# Mutating a minibinder against a Streptomyces ATP-grasp protein

The site on this Streptomyces ATP-grasp domain-containing protein posed a mixed chemical problem. Its strands and helices presented backbone groups that need hydrogen bonds, nonpolar side chains that favor burial, and charges that favor water or an opposite charge. A 63-residue minibinder had to accommodate all three.

Target: MSDPSRPRRILLVGPSVPLVRAAVSAGFQVWSLCDVRRRPPEELGALSERLLIADFGDEAALKTALDTAAAVGLHVNPPVAVRQLADPDAVQRLVRDNGLCPPGAVEDPAGHRYRVDTLSVHGMHHTVGITVETPYGLLHPAPLAGDTAATLRSVVTSLLDLAGYQYGPAHTLVLLTPRGPATIGCRAVVAEEPIPWLVRTAAERDLVADTFEVLAGRDVAPVRALRFAASVTLPDTWREEVRALPYVRHAVACERGRRGHAVLDADSPEEARERAHDIRRLAG

Starting binder: MSKKEEKIERLEKIAEKWQKNGKLKFFAKIENTIYLIFEDEEAMEEFIENGGFELILEIIREE

Co-folded model of the target and the binder:
């Protein structure tokens, strides 16, 4: 148990200003380590208790380190827990041995893929979002009946309990089939974009800020969607008029082999699909 | 063993070593940022004095 009079220290390697601000707001004293080749914004130095400069080398090396850090996971969790979650075979054994997956469900081609995001504190797992994969991209929240959403939450929290996961974010990929849900992957990370933008758009919540709150040992309020948000995968080149559409809240260009995307809001899954179609038509 | 698998093993060893002494609470990724959370300022200073930055940067730079 940490002493409340001794604020926690966090070292951020290569952070953005919004990330530093989120950590500071959660009560961390932030040291930021920045690449000598990238001039840090002035605000980043003002927010950080200390700013450190180093030579990171090339971006390929940094990307490898980021992927490795995602696989290593969180240190207050037992190392076994993080390794089990990152190993698809270990996940399948935990799920099967504990009755959390019908036989053969993982191989069912009729299944729909869901991404379940959780934040954990003191071994209590809070679902902060369920997102569904669609032909156009992602839709959040997933338009699920309450009992189906509860089933997805229960499978994920049971997996995390069985693994012994205690603190931090988890992103779990679940295949929902007619025979039941099947967990096909889990990582101890905050969901990558566009999911944080979808949560911000649909629920007016900052998933990154909430992550720092649980890492600081505090609970987070339930996340309640006010609307739907969807991401739409864009071609490598697309018309900037996409940004001018009144329901487009964010758009990102393609970069380094990753396709760009646009984020829209909508009042229904059907409206989201129609707007996604319009975006793709306009994009070219 | 691939170079990527070797880097993962090295980072796991770092995590286990510092976790054992109770001074490093978290070592993970958020967005495009690696974060390390320490019990207190003394633990972070000790990590730096023991070449922790240089080791992480060495792993980042390794090909």
């Amino acid at each position: 148990m940490s002493d409340p009079s001794r604020p926690r220290r966090i070292l951020l390697v290569g952070p953005s200003v919004p990330l530093v601000r989120a950590a500071v707001s959660a009560g961390f004293q932030v040291w930021s380590l920045c690449d000598v080749r990238r001039r840090p914004p002035e605000e980043l130095g003002a927010l950080s208790e200390r700013l450190l400069i180093a030579d990171f080398g090339d971006e390929a090396a940094l990307k490898t380190a980021l992927d490795t850090a995602a696989a290593v996971g969180l240190h207050v969790n037992p190392p076994v827990a993080v390794r089990q979650l990152a190993d698809p075979d270990a996940v399948q054994r935990l799920v099967r041995d504990n009755g959390l997956c019908p036989p053969g469900a993982v191989e069912d081609p009729a299944g729909h893929r869901y991404r379940v995001d959780t934040l954990s504190v003191h071994g209590m797992h809070h679902t902060v979002g369920i997102t569904v994969e669609t032909p156009y991209g992602l839709l959040h929240p997933a338009p699920l009946a309450g009992d189906t959403a509860a089933t997805l939450r229960s499978v994920v929290t049971s997996l995390l309990d069985l693994a012994g996961y205690q603190y931090g974010p988890a992103h779990t990929l679940v295949l929902l089939t007619p025979r039941g849900p099947a967990t096909i992957g889990c990582r101890a990370v905050v969901a990558e974009e566009p999911i944080p933008w979808l949560v911000r758009t649909a629920a007016e919540r900052d998933l990154v800020a909430d992550t720092f709150e649980v890492l600081a040992g505090r609970d987070v309020a339930p996340v309640r969607a006010l609307r739907f948000a969807a991401s739409v995968t864009l071609p490598d080149t697309w018309r900037e008029e996409v940004r001018a559409l009144p329901y487009v809240r964010h758009a990102v260009a393609c970069e380094r082999g990753r396709r760009g995307h646009a984020v829209l809001d909508a009042d229904s899954p059907e409206e989201a699909r129609e707007r996604a179609h319009d975006i793709r038509r306009l994009a070219g | 063993m691939s170079k990527k698998e070797e880097k993962i093993e090295r980072l796991e060893k770092i995590a286990e070593k510092w976790q054992k002494n109770g001074k490093l609470k978290f070592f993970a990724k958020i967005e495009n940022t690696i974060y390390l959370i320490f019990e207190d300022e003394e633990a972070m200073e000790e990590f730096i004095e023991n070449g922790g930055f240089e080791l992480i940067l060495e792993i980042i730079r390794e090909e």

The structures and the verdicts on binding all came from computation, not measurement. Each step was compared with the parent, the best design up to that point. Residues belong to the binder unless assigned to the target.

## Step 1: Glu41→Val + Leu57→Asn

Glu41→Val + Leu57→Asn was predicted to weaken binding greatly, and the complex could not be modeled reliably. In the parent, Glu41 on helix 2 formed a salt bridge with target Arg9, while Leu57 on helix 3 rested against target Ala54 and Phe56. Losing either the charge or the nonpolar contact could have been responsible.

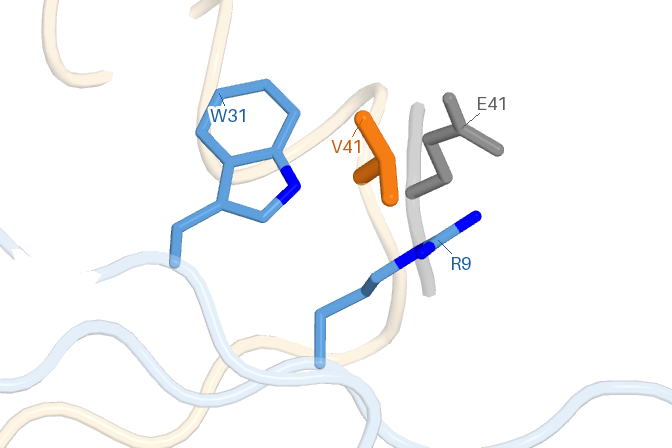
Glu41→Val overlaid on the parent's pose near target Arg9 and Trp31, with the old side chain gray, the new one orange and target residues blue. In every panel, a dashed line is a polar contact in that particular model; only those that persist from model to model count as bonds in the text.

## Step 2: Gln19→Phe + Glu41→Met

Predicted affinity fell steeply with Gln19→Phe + Glu41→Met, and no dependable pose emerged. Gln19 on helix 1 had hydrogen-bonded to the backbone of target His75 and Asn77, which a phenyl ring cannot do. Methionine also removed the charge facing target Arg9, so the effects were inseparable.

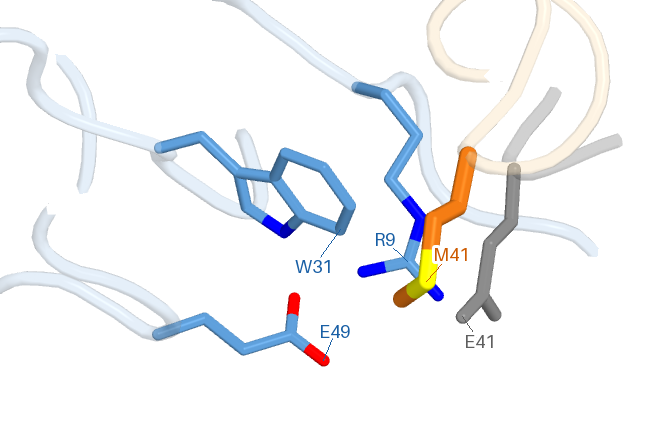
Glu41→Met overlaid on the parent's pose beside target Arg9, Trp31 and Glu49.

## Step 3: Glu63→Asn

Glu63→Asn was predicted to be harmless but no improvement, so the parent stayed. The terminal glutamate had sat near the like-charged target Asp58, whereas asparagine found no lasting partner. That repulsion probably mattered little at an exposed chain end.

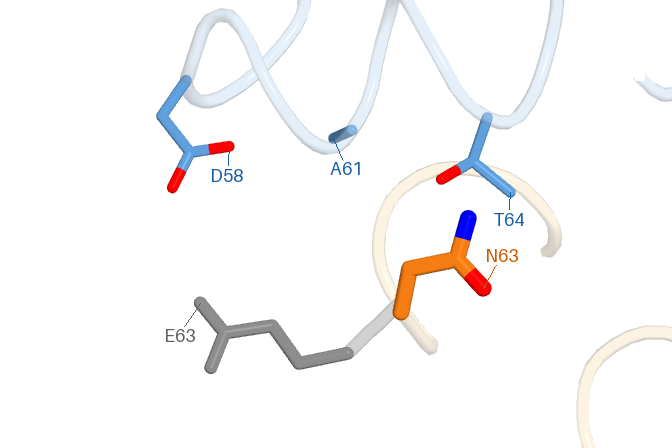
Glu63→Asn near target Asp58, Ala61 and Thr64.

## Step 4: Glu41→Tyr

Glu41→Tyr alone was predicted to be severely damaging, leaving the pose uncertain. All three uncharged replacements here had now fared badly, suggesting that pairing with target Arg9 outweighed any repulsion from nearby target Glu49.

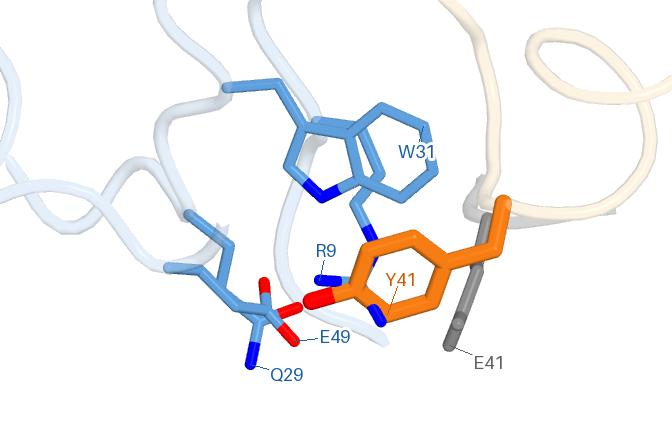
Glu41→Tyr overlaid on the parent's pose among target Arg9, Trp31 and Glu49.

## Step 5: Ala15→Gly + Ala28→Arg + Lys29→Ile + Leu36→Tyr

With Ala15→Gly + Ala28→Arg + Lys29→Ile + Leu36→Tyr, the design was far less likely to bind, by the model, and lacked a convincing pose. Isoleucine could not reproduce Lys29's salt bridge to target Glu192. Tyrosine added bulk where Leu36 met target Leu11, as did arginine where Ala28 grazed target Ala69 and Gly73. Glycine may also have loosened helix 1.

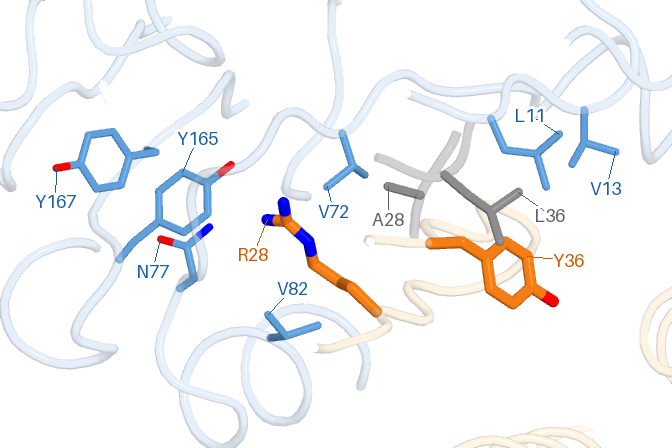
Leu36→Tyr and Ala28→Arg with target Leu11, Val13, Val72 and Tyr167.

## Step 6: Glu12→Ala + Ile48→Val

Glu12→Ala + Ile48→Val was predicted to strengthen binding and gave the new parent. On helix 2, Val48 kept isoleucine's contact with target Trp31 and added target Leu52. Ala12, like the glutamate, only brushed target Val72, while Glu39 gained a salt bridge to target Arg6. A better nonpolar fit may have helped, but neither mutation was tested alone.

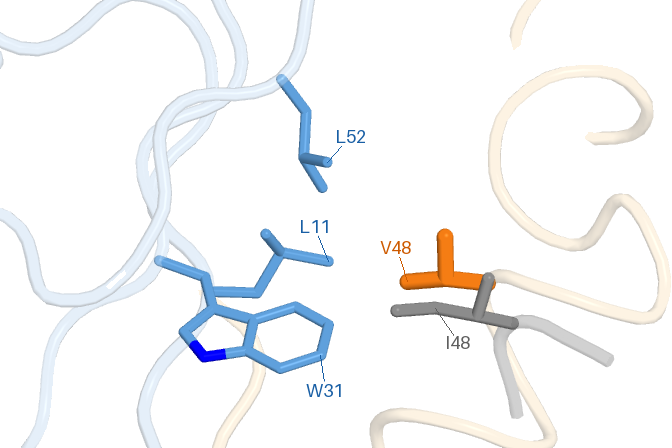
Ile48→Val beside target Leu11, Trp31 and Leu52.

## Step 7: Tyr35→Gln

Tyr35→Gln was predicted to be very harmful, and the binder could not be placed with confidence. The ring, on strand 2, had lain against target Ile10 and Leu215. A flexible, polar amide was presumably a poor cover for those hydrocarbon side chains.

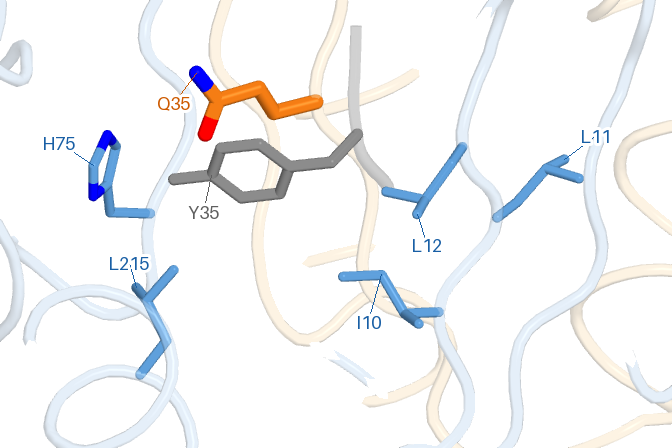
Tyr35→Gln overlaid on the parent's pose near target Ile10, His75 and Leu215.

## Step 8: Gln19→Lys + Phe27→Ala + Lys29→Asp + Ile60→Leu

Gln19→Lys + Phe27→Ala + Lys29→Asp + Ile60→Leu sharply decreased predicted affinity and yielded no trustworthy pose. Alanine removed the ring that covered target Ala69 and Val72, and aspartate reversed the charge facing target Glu192. Gln19's hydrogen bond to target His75 and Ile60's fit against target Thr64 and Ala65 were also at risk.

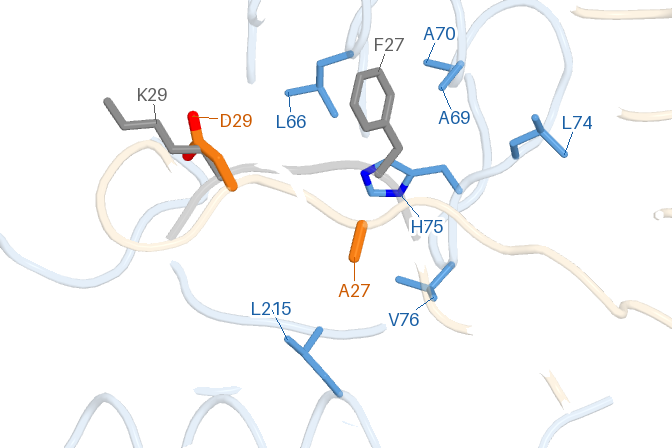
Lys29→Asp and Phe27→Ala with target Leu66, Ala69, Ala70 and Leu74.

## Step 9: Ala28→Gly

Ala28→Gly was predicted to be advantageous and was carried forward. On strand 1, alanine had grazed target Ala69, Gly73 and His75, and glycine grazed only the first. Lys25 and Phe26 also lost contact with target Val76. These losses did not explain the gain, though glycine may have relieved crowding or backbone strain.

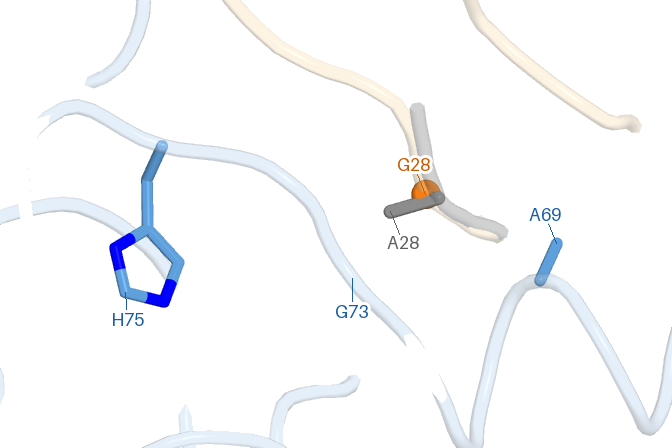
Ala28→Gly near target Ala69, Gly73 and His75.

## Step 10: Asn32→Leu + Leu36→Val + Phe38→Tyr + Ile60→Arg

Asn32→Leu + Leu36→Val + Phe38→Tyr + Ile60→Arg was predicted to weaken binding drastically, with no reliable pose. Leu36 and Phe38 had paired with target Leu11 and Arg9 through backbone hydrogen bonds, which the replacements could in principle retain. Charge beside target Thr64 and Ala65, where Ile60 had sat, or a disturbed loop at Asn32 were possible causes.

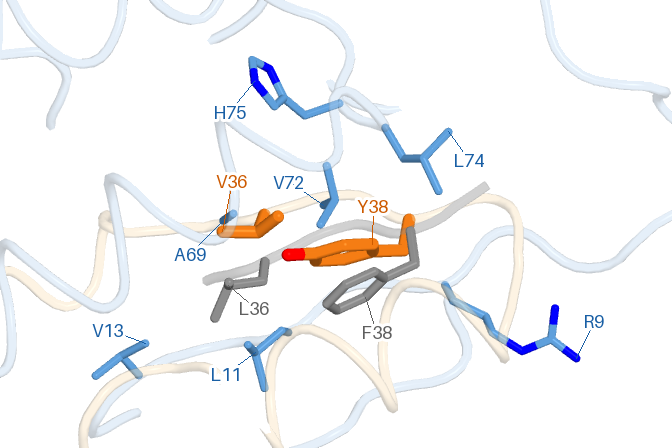
Leu36→Val and Phe38→Tyr with target Arg9, Leu11 and Val13.

## Step 11: Ala15→Leu + Leu36→Ala + Met44→Ile + Glu63→Asn

Predicted affinity increased with Ala15→Leu + Leu36→Ala + Met44→Ile + Glu63→Asn, and all four entered the parent. Leu15 reached target Val76, where alanine had only skimmed target Val72, and Asn63 now met target Thr64. Ala36 gave up side-chain contact with target Leu11 but kept the backbone bond. Ile44 retained target Arg9 and Trp31 while losing target Ile10 and Leu11. Credit could not be divided, although Glu63→Asn had earlier been neutral alone.

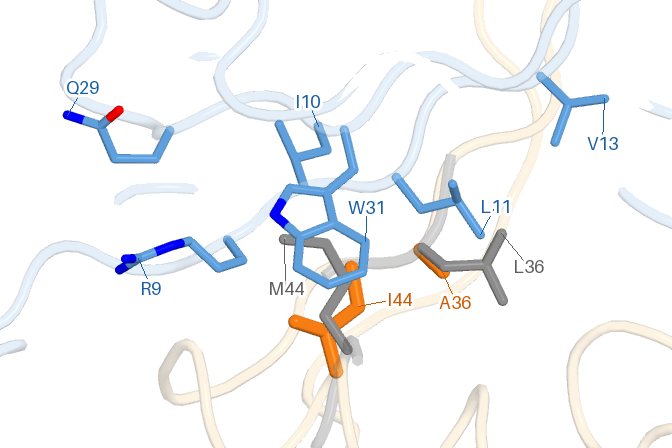
Met44→Ile and Leu36→Ala with target Arg9, Leu11, Val13 and Trp31.

## Step 12: Ile44→Gly

Ile44→Gly was predicted to be harmful. Isoleucine had nestled against target Arg9 and Trp31, but glycine scarcely reached the tryptophan. Removing the side chain probably left a gap and may have destabilized helix 2.

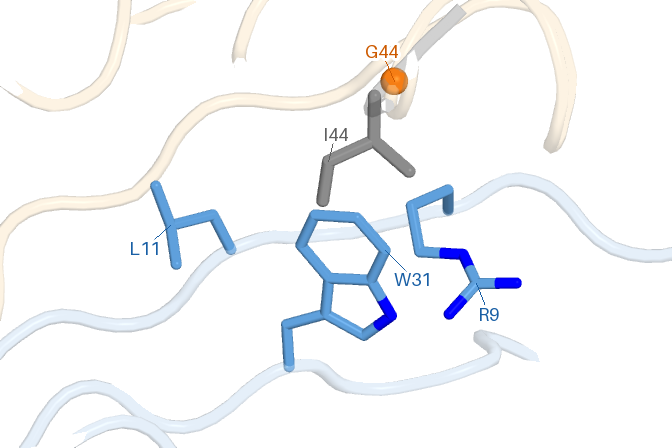
Ile44→Gly beside target Arg9, Leu11 and Trp31.

## Step 13: Lys25→Glu + Lys29→Glu + Ala36→Leu + Glu41→Asp

Lys25→Glu + Lys29→Glu + Ala36→Leu + Glu41→Asp made binding less likely, by the model. Glu25 turned a repulsion from target Arg8 into a salt bridge, Leu36 regained side-chain contact with target Leu11, and Asp41 preserved the bridge to target Arg9. However, Glu29 lost target Glu192, Leu66 and Ala69, and Glu39 lost its bridge to target Arg8. Those losses may have outweighed the gains.

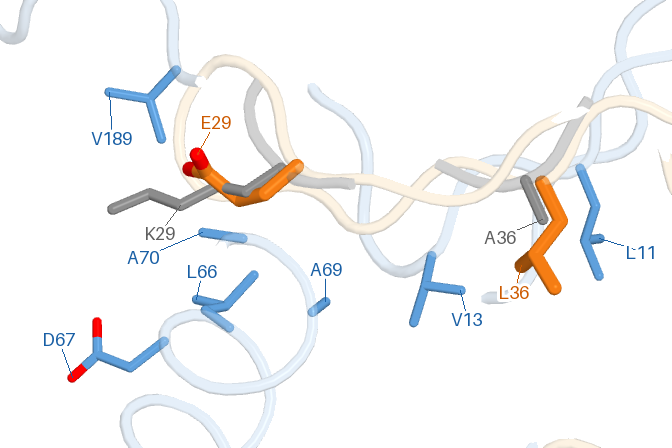
Lys29→Glu and Ala36→Leu with target Leu11, Leu66, Ala69 and Ala70.

## Step 14: Ile37→His

Ile37→His was predicted to be highly damaging. On strand 2, isoleucine had fitted among target Ile10, Phe28 and Leu215. Histidine kept only the phenylalanine of these and leaned toward target Arg9, suggesting that a flat, polar ring suited this greasy pocket poorly.

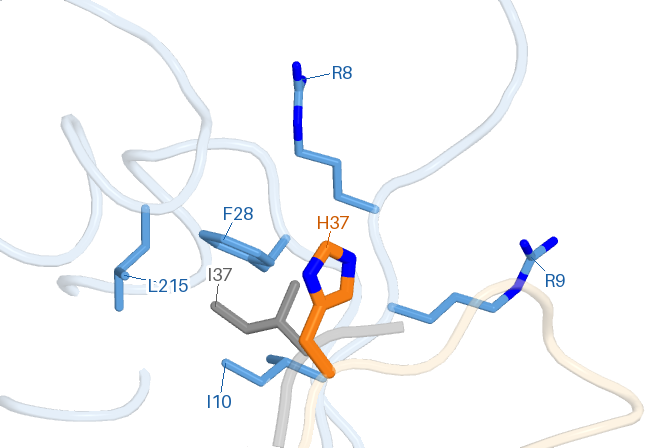
Ile37→His among target Arg9, Ile10, Phe28 and Leu215.

## Step 15: Phe53→Leu

Phe53→Leu was predicted to be helpful and was kept. On helix 3, phenylalanine had contacted target Leu11 and Leu52, whereas leucine met target Leu33. Ile44 and Val48 picked up the ring's former partners, and Ile34 gained target Leu62. The smaller side chain may have let its neighbors settle closer.

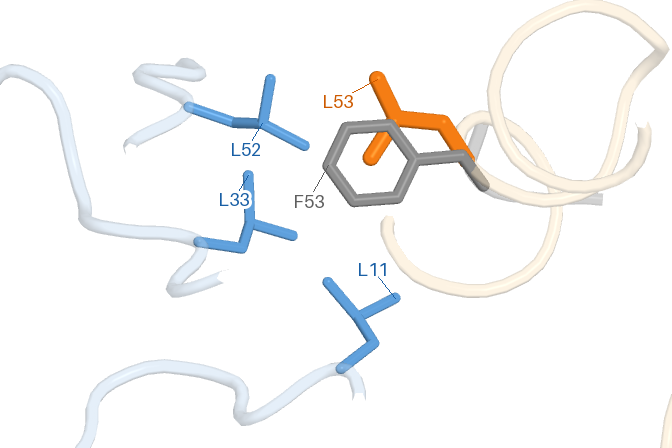
Phe53→Leu near target Leu11, Leu33 and Leu52.

## Step 16: Glu16→Lys + Gln19→Arg + Lys25→Val + Gly28→Ala

Glu16→Lys + Gln19→Arg + Lys25→Val + Gly28→Ala caused a large drop in predicted affinity. Arg19 hydrogen-bonded to the backbone of target His75, Val76 and Asn77, and Val25 removed the repulsion from target Arg8. But Lys16 forfeited the salt bridge to target Arg83, Ala28 undid step 9, and Ile8 and Phe27 lost target Val72. No single cause was isolated.

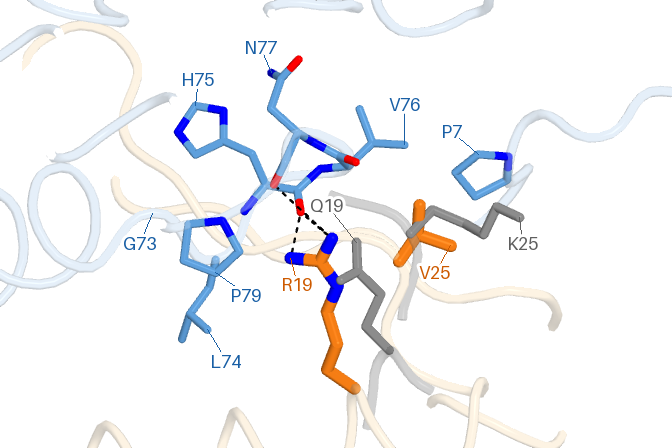
Gln19→Arg and Lys25→Val with target His75, Val76 and Asn77.

## The resulting design

The best design came from step 15 and combined Glu12→Ala + Ala15→Leu + Ala28→Gly + Leu36→Ala + Met44→Ile + Ile48→Val + Phe53→Leu + Glu63→Asn. It was predicted to bind far better than the starting binder, with a confidently modeled interface.

Final binder: MSKKEEKIERLAKILEKWQKNGKLKFFGKIENTIYAIFEDEEAIEEFVENGGLELILEIIREN

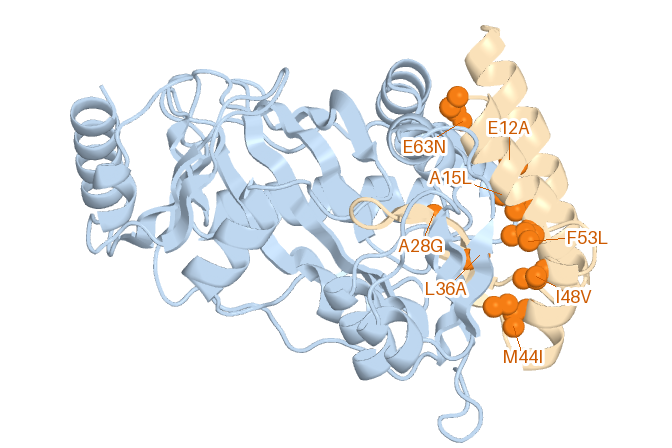
The final complex, with the target pale blue, the binder pale orange and side chains changed from the start as orange spheres.

## What this target wants

The predictions favored a strand whose backbone at positions 34, 36 and 38 paired with target Val13, Leu11 and Arg9. Along it, Tyr35 and Ile37 covered target Ile10 and Leu215, and the polar substitutes tried were very costly. Ile30 sat among target Leu19, Val190, Val208 and Phe212, though it was never varied.

Nearby, the predictions favored glycine at 28, leucine over phenylalanine at 53, and a nonpolar side chain at 44 against target Trp31. Among the charges, an acid at 41 facing target Arg9 had the clearest support. Lys29 facing target Glu192 and Glu16 facing target Arg83 also seemed worth keeping, although both were changed only alongside other mutations.

The changes to avoid, by these predictions, were removing those charge pairs, putting polar groups into the nonpolar core, and stripping position 44 to glycine.